# Variants of a minibinder against a DUF4440 domain-containing protein

The target is a DUF4440 domain-containing protein.

Target sequence: MRSLPLFILSFFIIQHALAQDKDDQTIRKVLSDQTIAWNKGNIEDFMKGYWNNDSLMFIGKNGVTYGYQNTLMNYKKNYNNADAMGTLSFDLIKVQRLSPEYYFVVGKWHLKRSIGDVGGHYNLLFRKVNGTWVIVADHSS

Starting binder: MTQQEIEDQQFVLAQMEDFIDDLAASLDQADANGDDPQTPDLKFRRELLRDMQAHAQARRERQEAQ

Predicted complex (target, then binder):
Amino acid sequence: MRSLPLFILSFFIIQHALAQDKDDQTIRKVLSDQTIAWNKGNIEDFMKGYWNNDSLMFIGKNGVTYGYQNTLMNYKKNYNNADAMGTLSFDLIKVQRLSPEYYFVVGKWHLKRSIGDVGGHYNLLFRKVNGTWVIVADHSS
Amino acid sequence: MTQQEIEDQQFVLAQMEDFIDDLAASLDQADANGDDPQTPDLKFRRELLRDMQAHAQARRERQEAQ
Repeated sequence: MRSLPLFILSFFIIQHALAQDKDDQTIRKVLSDQTIAWNKGNIEDFMKGYWNNDSLMFIGKNGVTYGYQNTLMNYKKNYNNADAMGTLSFDLIKVQRLSPEYYFVVGKWHLKRSIGDVGGHYNLLFRKVNGTWVIVADHSS
Repeated sequence: MTQQEIEDQQFVLAQMEDFIDDLAASLDQADANGDDPQTPDLKFRRELLRDMQAHAQARRERQEAQ
């Protein structure tokens, strides 16, 4: 009888670890899918990583953009041809679980472009919204 | 804990604090503009600020205890 509580505790610990690993993998897949979409020239598919809501925040060098549609419009304006889009890569410095509902990702982004490379850091706040991990705030510098 | 791991934790905390500062500044600007604080957008931002501040503080305390 006392060995049953130990097996139950071990099972719970294993299930908790598997849930965190699954969430980590989901966060990393969202970001990988973004680079794939961008590198196909598809900004709308790239945007699928973001929370489709008016409360989405994009905090950039030129101030804050509020909302999914405004963020999409800004990406299309700033990256309006293949030479401007270039080839995107990420270097994920940290994928940090803060809680069951939040991830904080620190990374570098880089665009390899014939018109001149650009790059920087980002901080991405992911929130689990209705069972789905989405970027609710993007802080790019 | 390795030195690299300590440096990574400090960098993540610094990035969280930068994020928090800019988030807080956006709320200050909304207040200065006279924006309605009861909109879903500003309620979400205040909730987010509160949650991020709590996580950053917890992380700061763990690093100071090391």

All structures and binding effects here are computed rather than measured, and they could be mistaken.

## L48K

L48K, when placed in the starting binder, is predicted to shift binding very unfavorably. The leucine, on helix 2, rests against the target's Y102 and L125, and with lysine the binder finds no reliable pose. The likely cost is burying a charge on a hydrophobic surface. The starting binder remains the parent sequence.

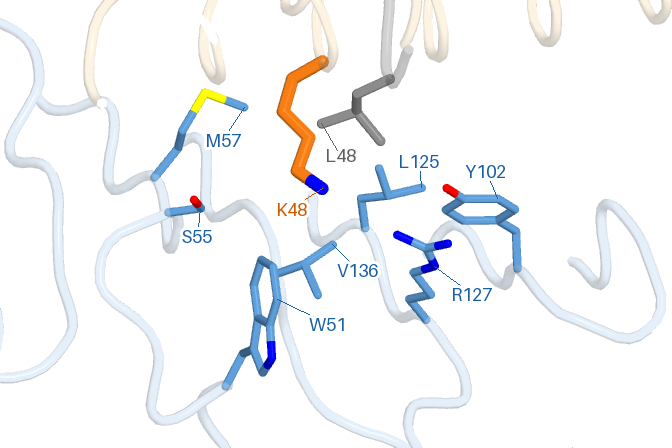
L48K among target residues including M57, Y102, L125 and R127, with the old side chain gray, the new one orange and the target's residues blue. In every panel, a dashed line is a polar contact in that particular model; some don't hold up in repeat predictions, and the text doesn't count them.

## Q15M, D51S and H55R

Honestly, the Q15M/D51S/H55R mutant looks like a big step backward in the prediction. In the parent sequence, Q15 lies on the target's F104 and V106 and hydrogen-bonds to its N123, D51 hydrogen-bonds to target Y102, and H55 leans on target L98. The variant cannot be placed with confidence, and I can't assign the damage to any one edit.

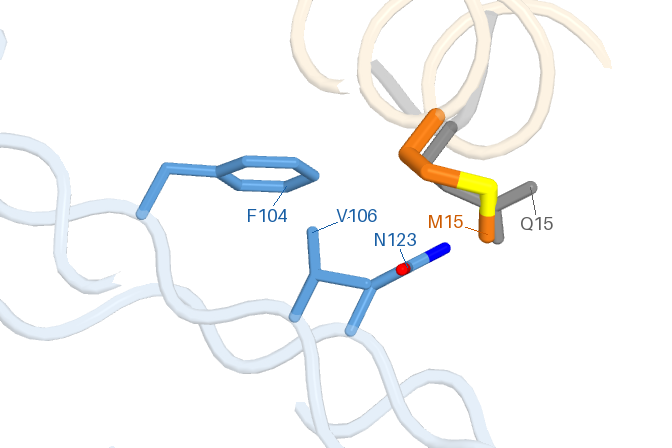
Q15M beside target F104, V106 and N123.

## M16Y

Note on M16Y: predicted binding goes down. Tyrosine covers the same target residues as methionine, L98 and F104, and neighbors on helix 1 pick up contacts. On helix 2, however, M52 leaves target L98 and R59 leaves target Q96. The rigid ring may fit at the other helix's expense.

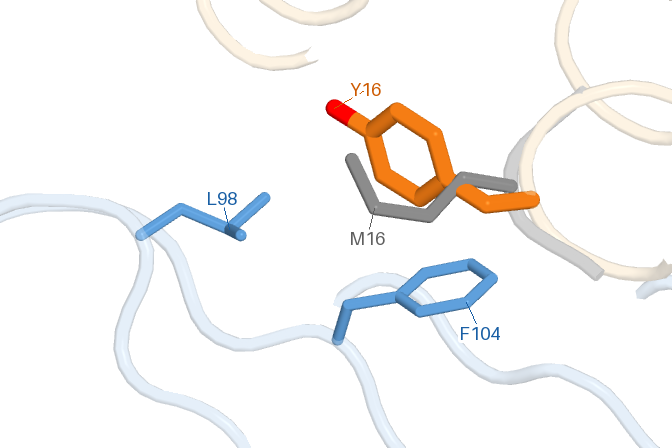
M16Y with target L98 and F104.

## F19D, D41A and L48K

Per the model, F19D with D41A and L48K probably impairs recognition of the target severely. No dependable pose emerges. The edits remove F19's ring from the target's F104, L125, A137 and H139, take away the side chain that hydrogen-bonds to target S55, and again charge position 48. L48K is very damaging alone, so this says little about the other edits.

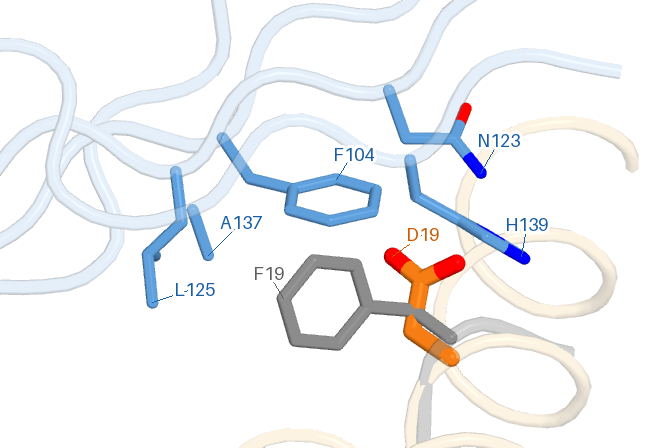
F19D, laid onto the parent sequence's pose, near target F104, L125, A137 and H139.

## Q15N

In the Q15N variant, the binder's predicted hold on the target is stronger. Asparagine stays on the target's F104 and V106 and now packs against its N123, with the hydrogen bond to that residue coming from the binder's backbone. I suspect the shorter side chain lets helix 1 sit more snugly, although R59 loses its hydrogen bond to target Q96. Q15N joins the parent sequence.

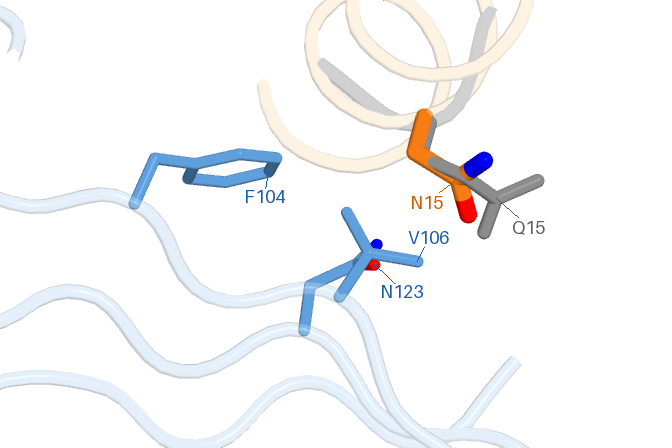
Q15N next to target F104, V106 and N123.

## F19I, D22V and D51Y

F19I, D22V and D51Y, when placed in the parent sequence, shift computed binding sharply for the worse. Isoleucine replaces a ring that spans the target's strands from I59 to F104, while the lost aspartates, D22 and D51, are the hydrogen-bond partners of target H139 and Y102. Without a trustworthy pose, the effects can't be separated.

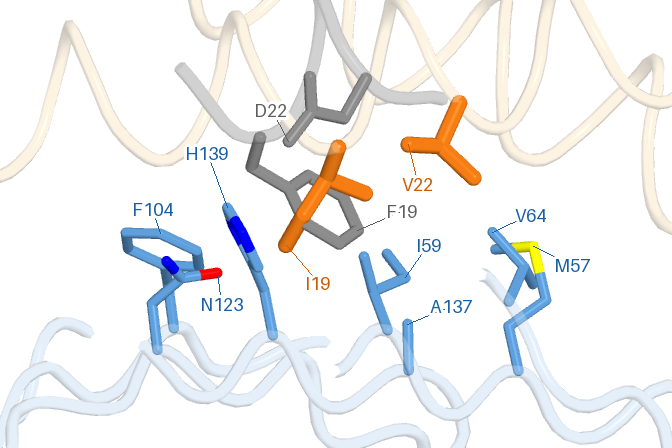
F19I and D22V with target residues including I59, F104, A137 and H139.

## D51F

The D51F mutant, as modelled, looks like a major step backward. Phenylalanine reaches the target's L98, S99 and Y102 but cannot make aspartate's hydrogen bond to Y102. Elsewhere, E47 loses its salt bridge to target R127, N15 comes off target F104, and F44 comes off target S55. Extra local packing apparently doesn't repay those losses.

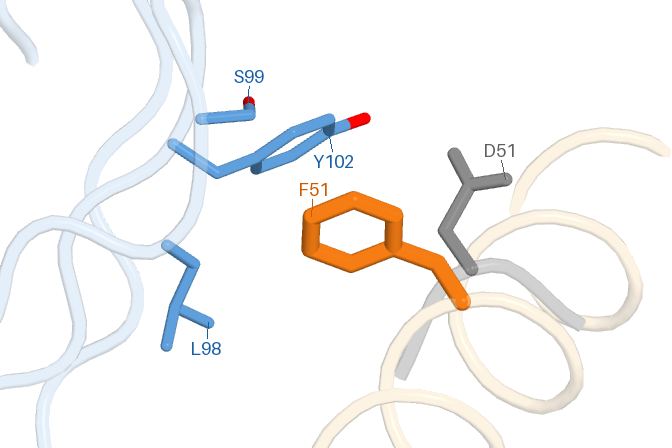
D51F beside target L98, S99 and Y102.

## D51Y

Note on D51Y: predicted binding drops steeply. Tyrosine touches the target's L98 and Y102 and hydrogen-bonds to the L98 backbone. Yet the bond to Y102 is gone, and N15 and F44 lose the same contacts as with phenylalanine. Both rings suggest that this position suits a small polar partner for target Y102.

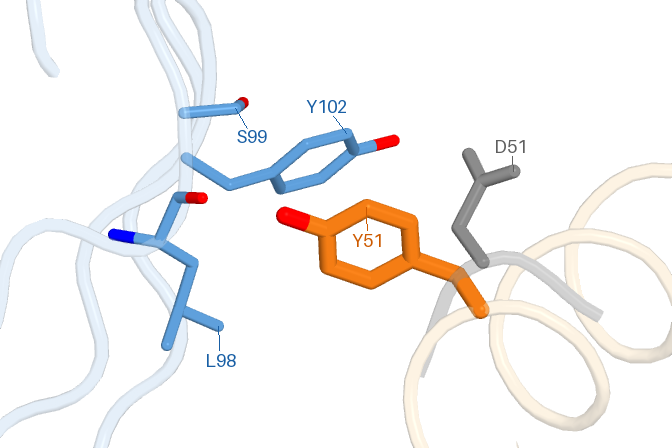
D51Y beside target L98, S99 and Y102.

## D18Q

Per the model, D18Q probably impairs recognition of the target badly. D18, on helix 1, only grazes target H139. Glutamine packs against it, and R59 regains its hydrogen bond to target Q96. These contacts don't explain the loss.

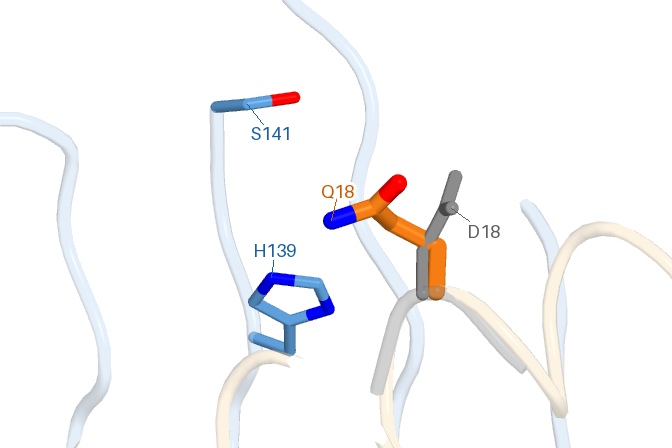
D18Q near target H139 and S141.

## D22M

In the D22M variant, the binder's hold on the target is expected to be weaker. Methionine stays against the target's H139 and reaches its I59, but gives up the hydrogen bond to the histidine. That polar interaction seems worth more than the added hydrophobic contact.

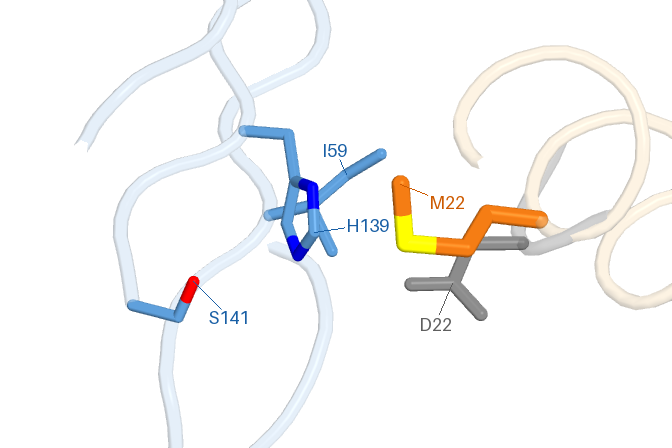
D22M with target I59, H139 and S141.

## V12A, F19L and L48M

Placing V12A, F19L and L48M in the parent sequence gives a large, unfavorable shift in predicted binding. V12 normally meets the target's K94 and Q96, F19 the patch around its F104, and L48 its M57, Y102 and L125. The replacements are all hydrophobic, yet the binder no longer settles convincingly. Shape probably matters too, though no edit is isolated.

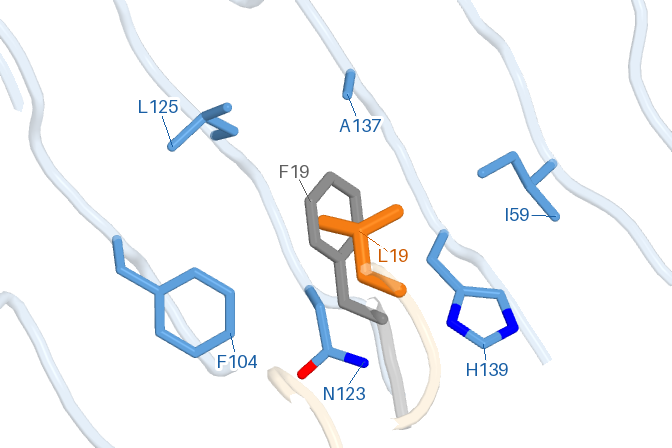
F19L among target residues including I59, F104, L125 and H139.

## R45A

Honestly, the R45A mutant looks like a large improvement in the prediction. Arginine, on helix 2, lies across the target's M57 and Y66 and hydrogen-bonds to the tyrosine. Alanine touches both without that bond. Around it, F44 gains target M57, D41 gains target Y66, and L23 moves from target M57 to I59. My reading is that the long, charged side chain keeps its neighbors from settling. R45A is carried forward.

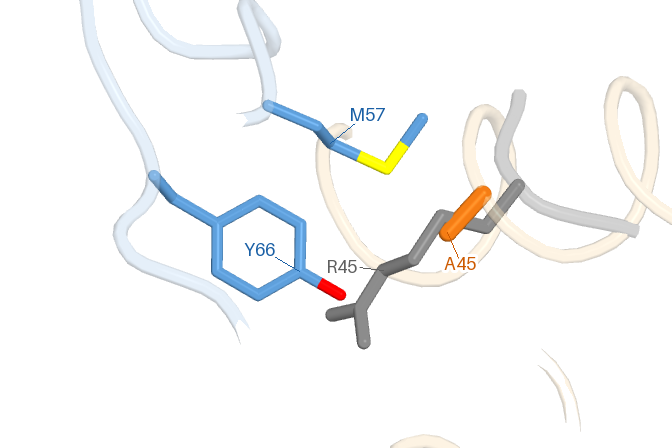
R45A beside target M57 and Y66.

## D18Q, F44L and A45W

Note on D18Q with F44L and A45W: computed binding goes down a long way. F44 contacts the target's W51, S55, M57 and V136, of which leucine keeps only W51. The new tryptophan reaches target M57, V136 and A137 and hydrogen-bonds to the backbone of target S55, but leaves target Y66. Q18 hardly meets target H139. D18Q alone is already very costly, so the other edits can't be judged separately.

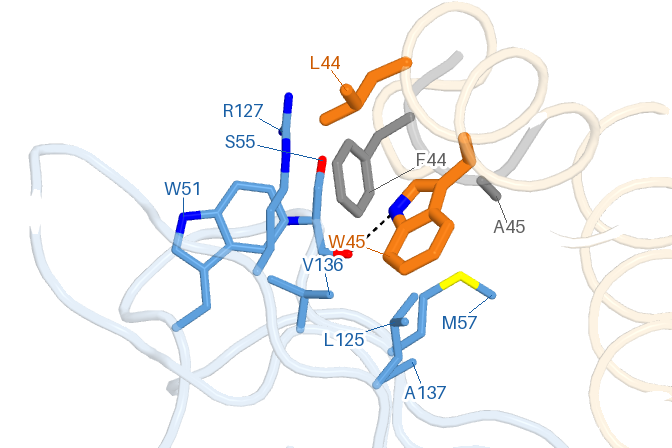
A45W and F44L with target residues including W51, S55, M57 and V136.

## D8E, D41P and L48V

Per the model, D8E with D41P and L48V probably enhances recognition of the target. E8 preserves the salt bridge to target K94. P41 keeps target Y66 and adds target S55, to which the backbone of binder P40 now hydrogen-bonds. V48 holds the target's M57 and L125 but lets go of its Y102, while F44 gains target R127 and A45 loses target M57. Proline may steady the start of helix 2, but the credit belongs to the set, and all three edits enter the parent sequence.

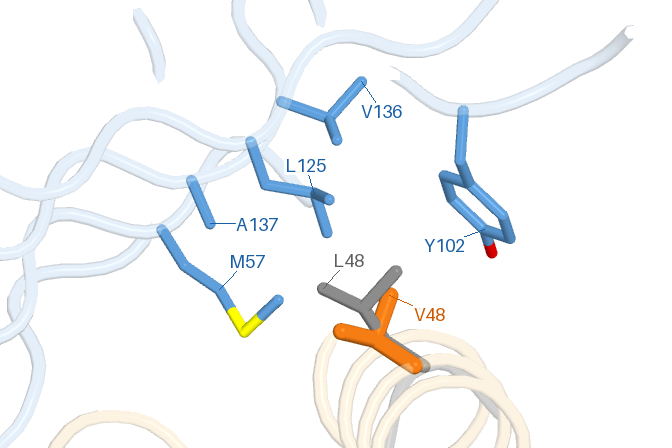
L48V near target residues including M57, Y102 and L125.

## L23F

In the L23F variant, the binder's modelled hold on the target is weaker. Leucine, on helix 1, touches the target's I59, and phenylalanine extends onto its M57 as well. Meanwhile P40 loses its hydrogen bond to target S55, and A45 loses target Y66. The larger ring may nudge the start of helix 2 out of place.

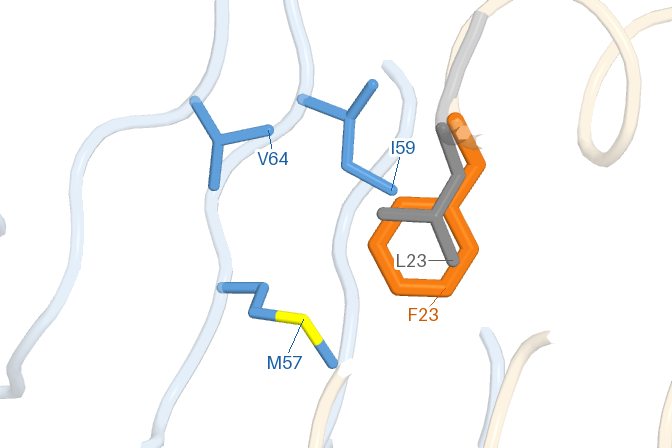
L23F with target M57, I59 and V64.

## N15T, F19M and H55M

N15T, F19M and H55M, when placed in the parent sequence, leave predicted binding about where it was. T15 retains asparagine's packing without the hydrogen bond to target N123. M19 covers most of the ring's footprint, trading target A137 for N123, and M55 touches target Y102 as well as L98. D51 gains a salt bridge to target R127, while M52 loses target L98. Gains and losses may cancel, and these edits are not kept.

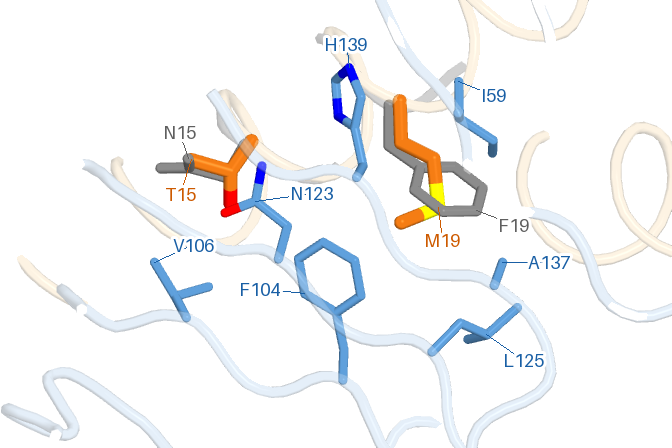
F19M and N15T among target residues including F104, V106, N123 and L125.

## The best design: D8E, Q15N, D41P, R45A and L48V

The best design carries these edits. It ranks far above the starting binder, and its interface is predicted with confidence.

Final sequence: MTQQEIEEQQFVLANMEDFIDDLAASLDQADANGDDPQTPPLKFAREVLRDMQAHAQARRERQEAQ

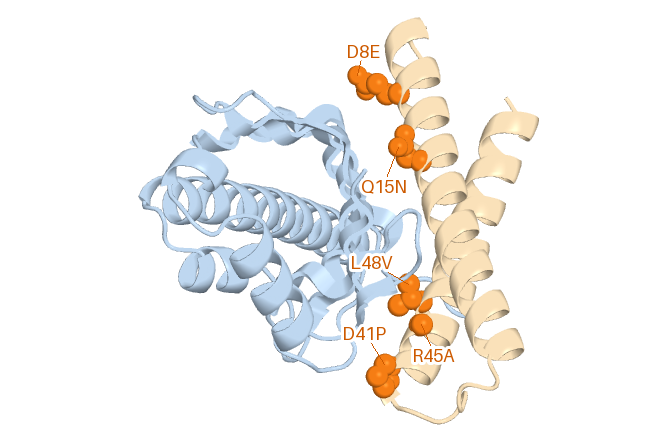
The whole final complex, with the target pale blue, the binder pale orange and the side chains that differ from the start as orange spheres.

## What this target wants

The predictions favor hydrophobic side chains laid across the target's strands. On helix 1, F11, V12, M16, F19 and L23 cover a surface that includes target I93, V106, L98, F104 and I59. On helix 2, F44, V48 and M52 cover target W51, M57, F104 and L125. Position 19 does well with phenylalanine, and methionine is tolerated in one combination.

Compact residues are favored at binder positions 15 and 45, with asparagine over glutamine and, especially, alanine over arginine. E8, P41 and V48 are favored as a group. Among the polar contacts, the predictions support keeping D22 for target H139 and D51 for target Y102. They also prefer D18 to glutamine, for no evident structural reason.

The changes to avoid, by these predictions, are lysine at binder position 48, methionine at 22, and the aromatic replacements tried at 16, 23 and 51. Each of those rings finds target surface to touch, but the binder loses contacts elsewhere.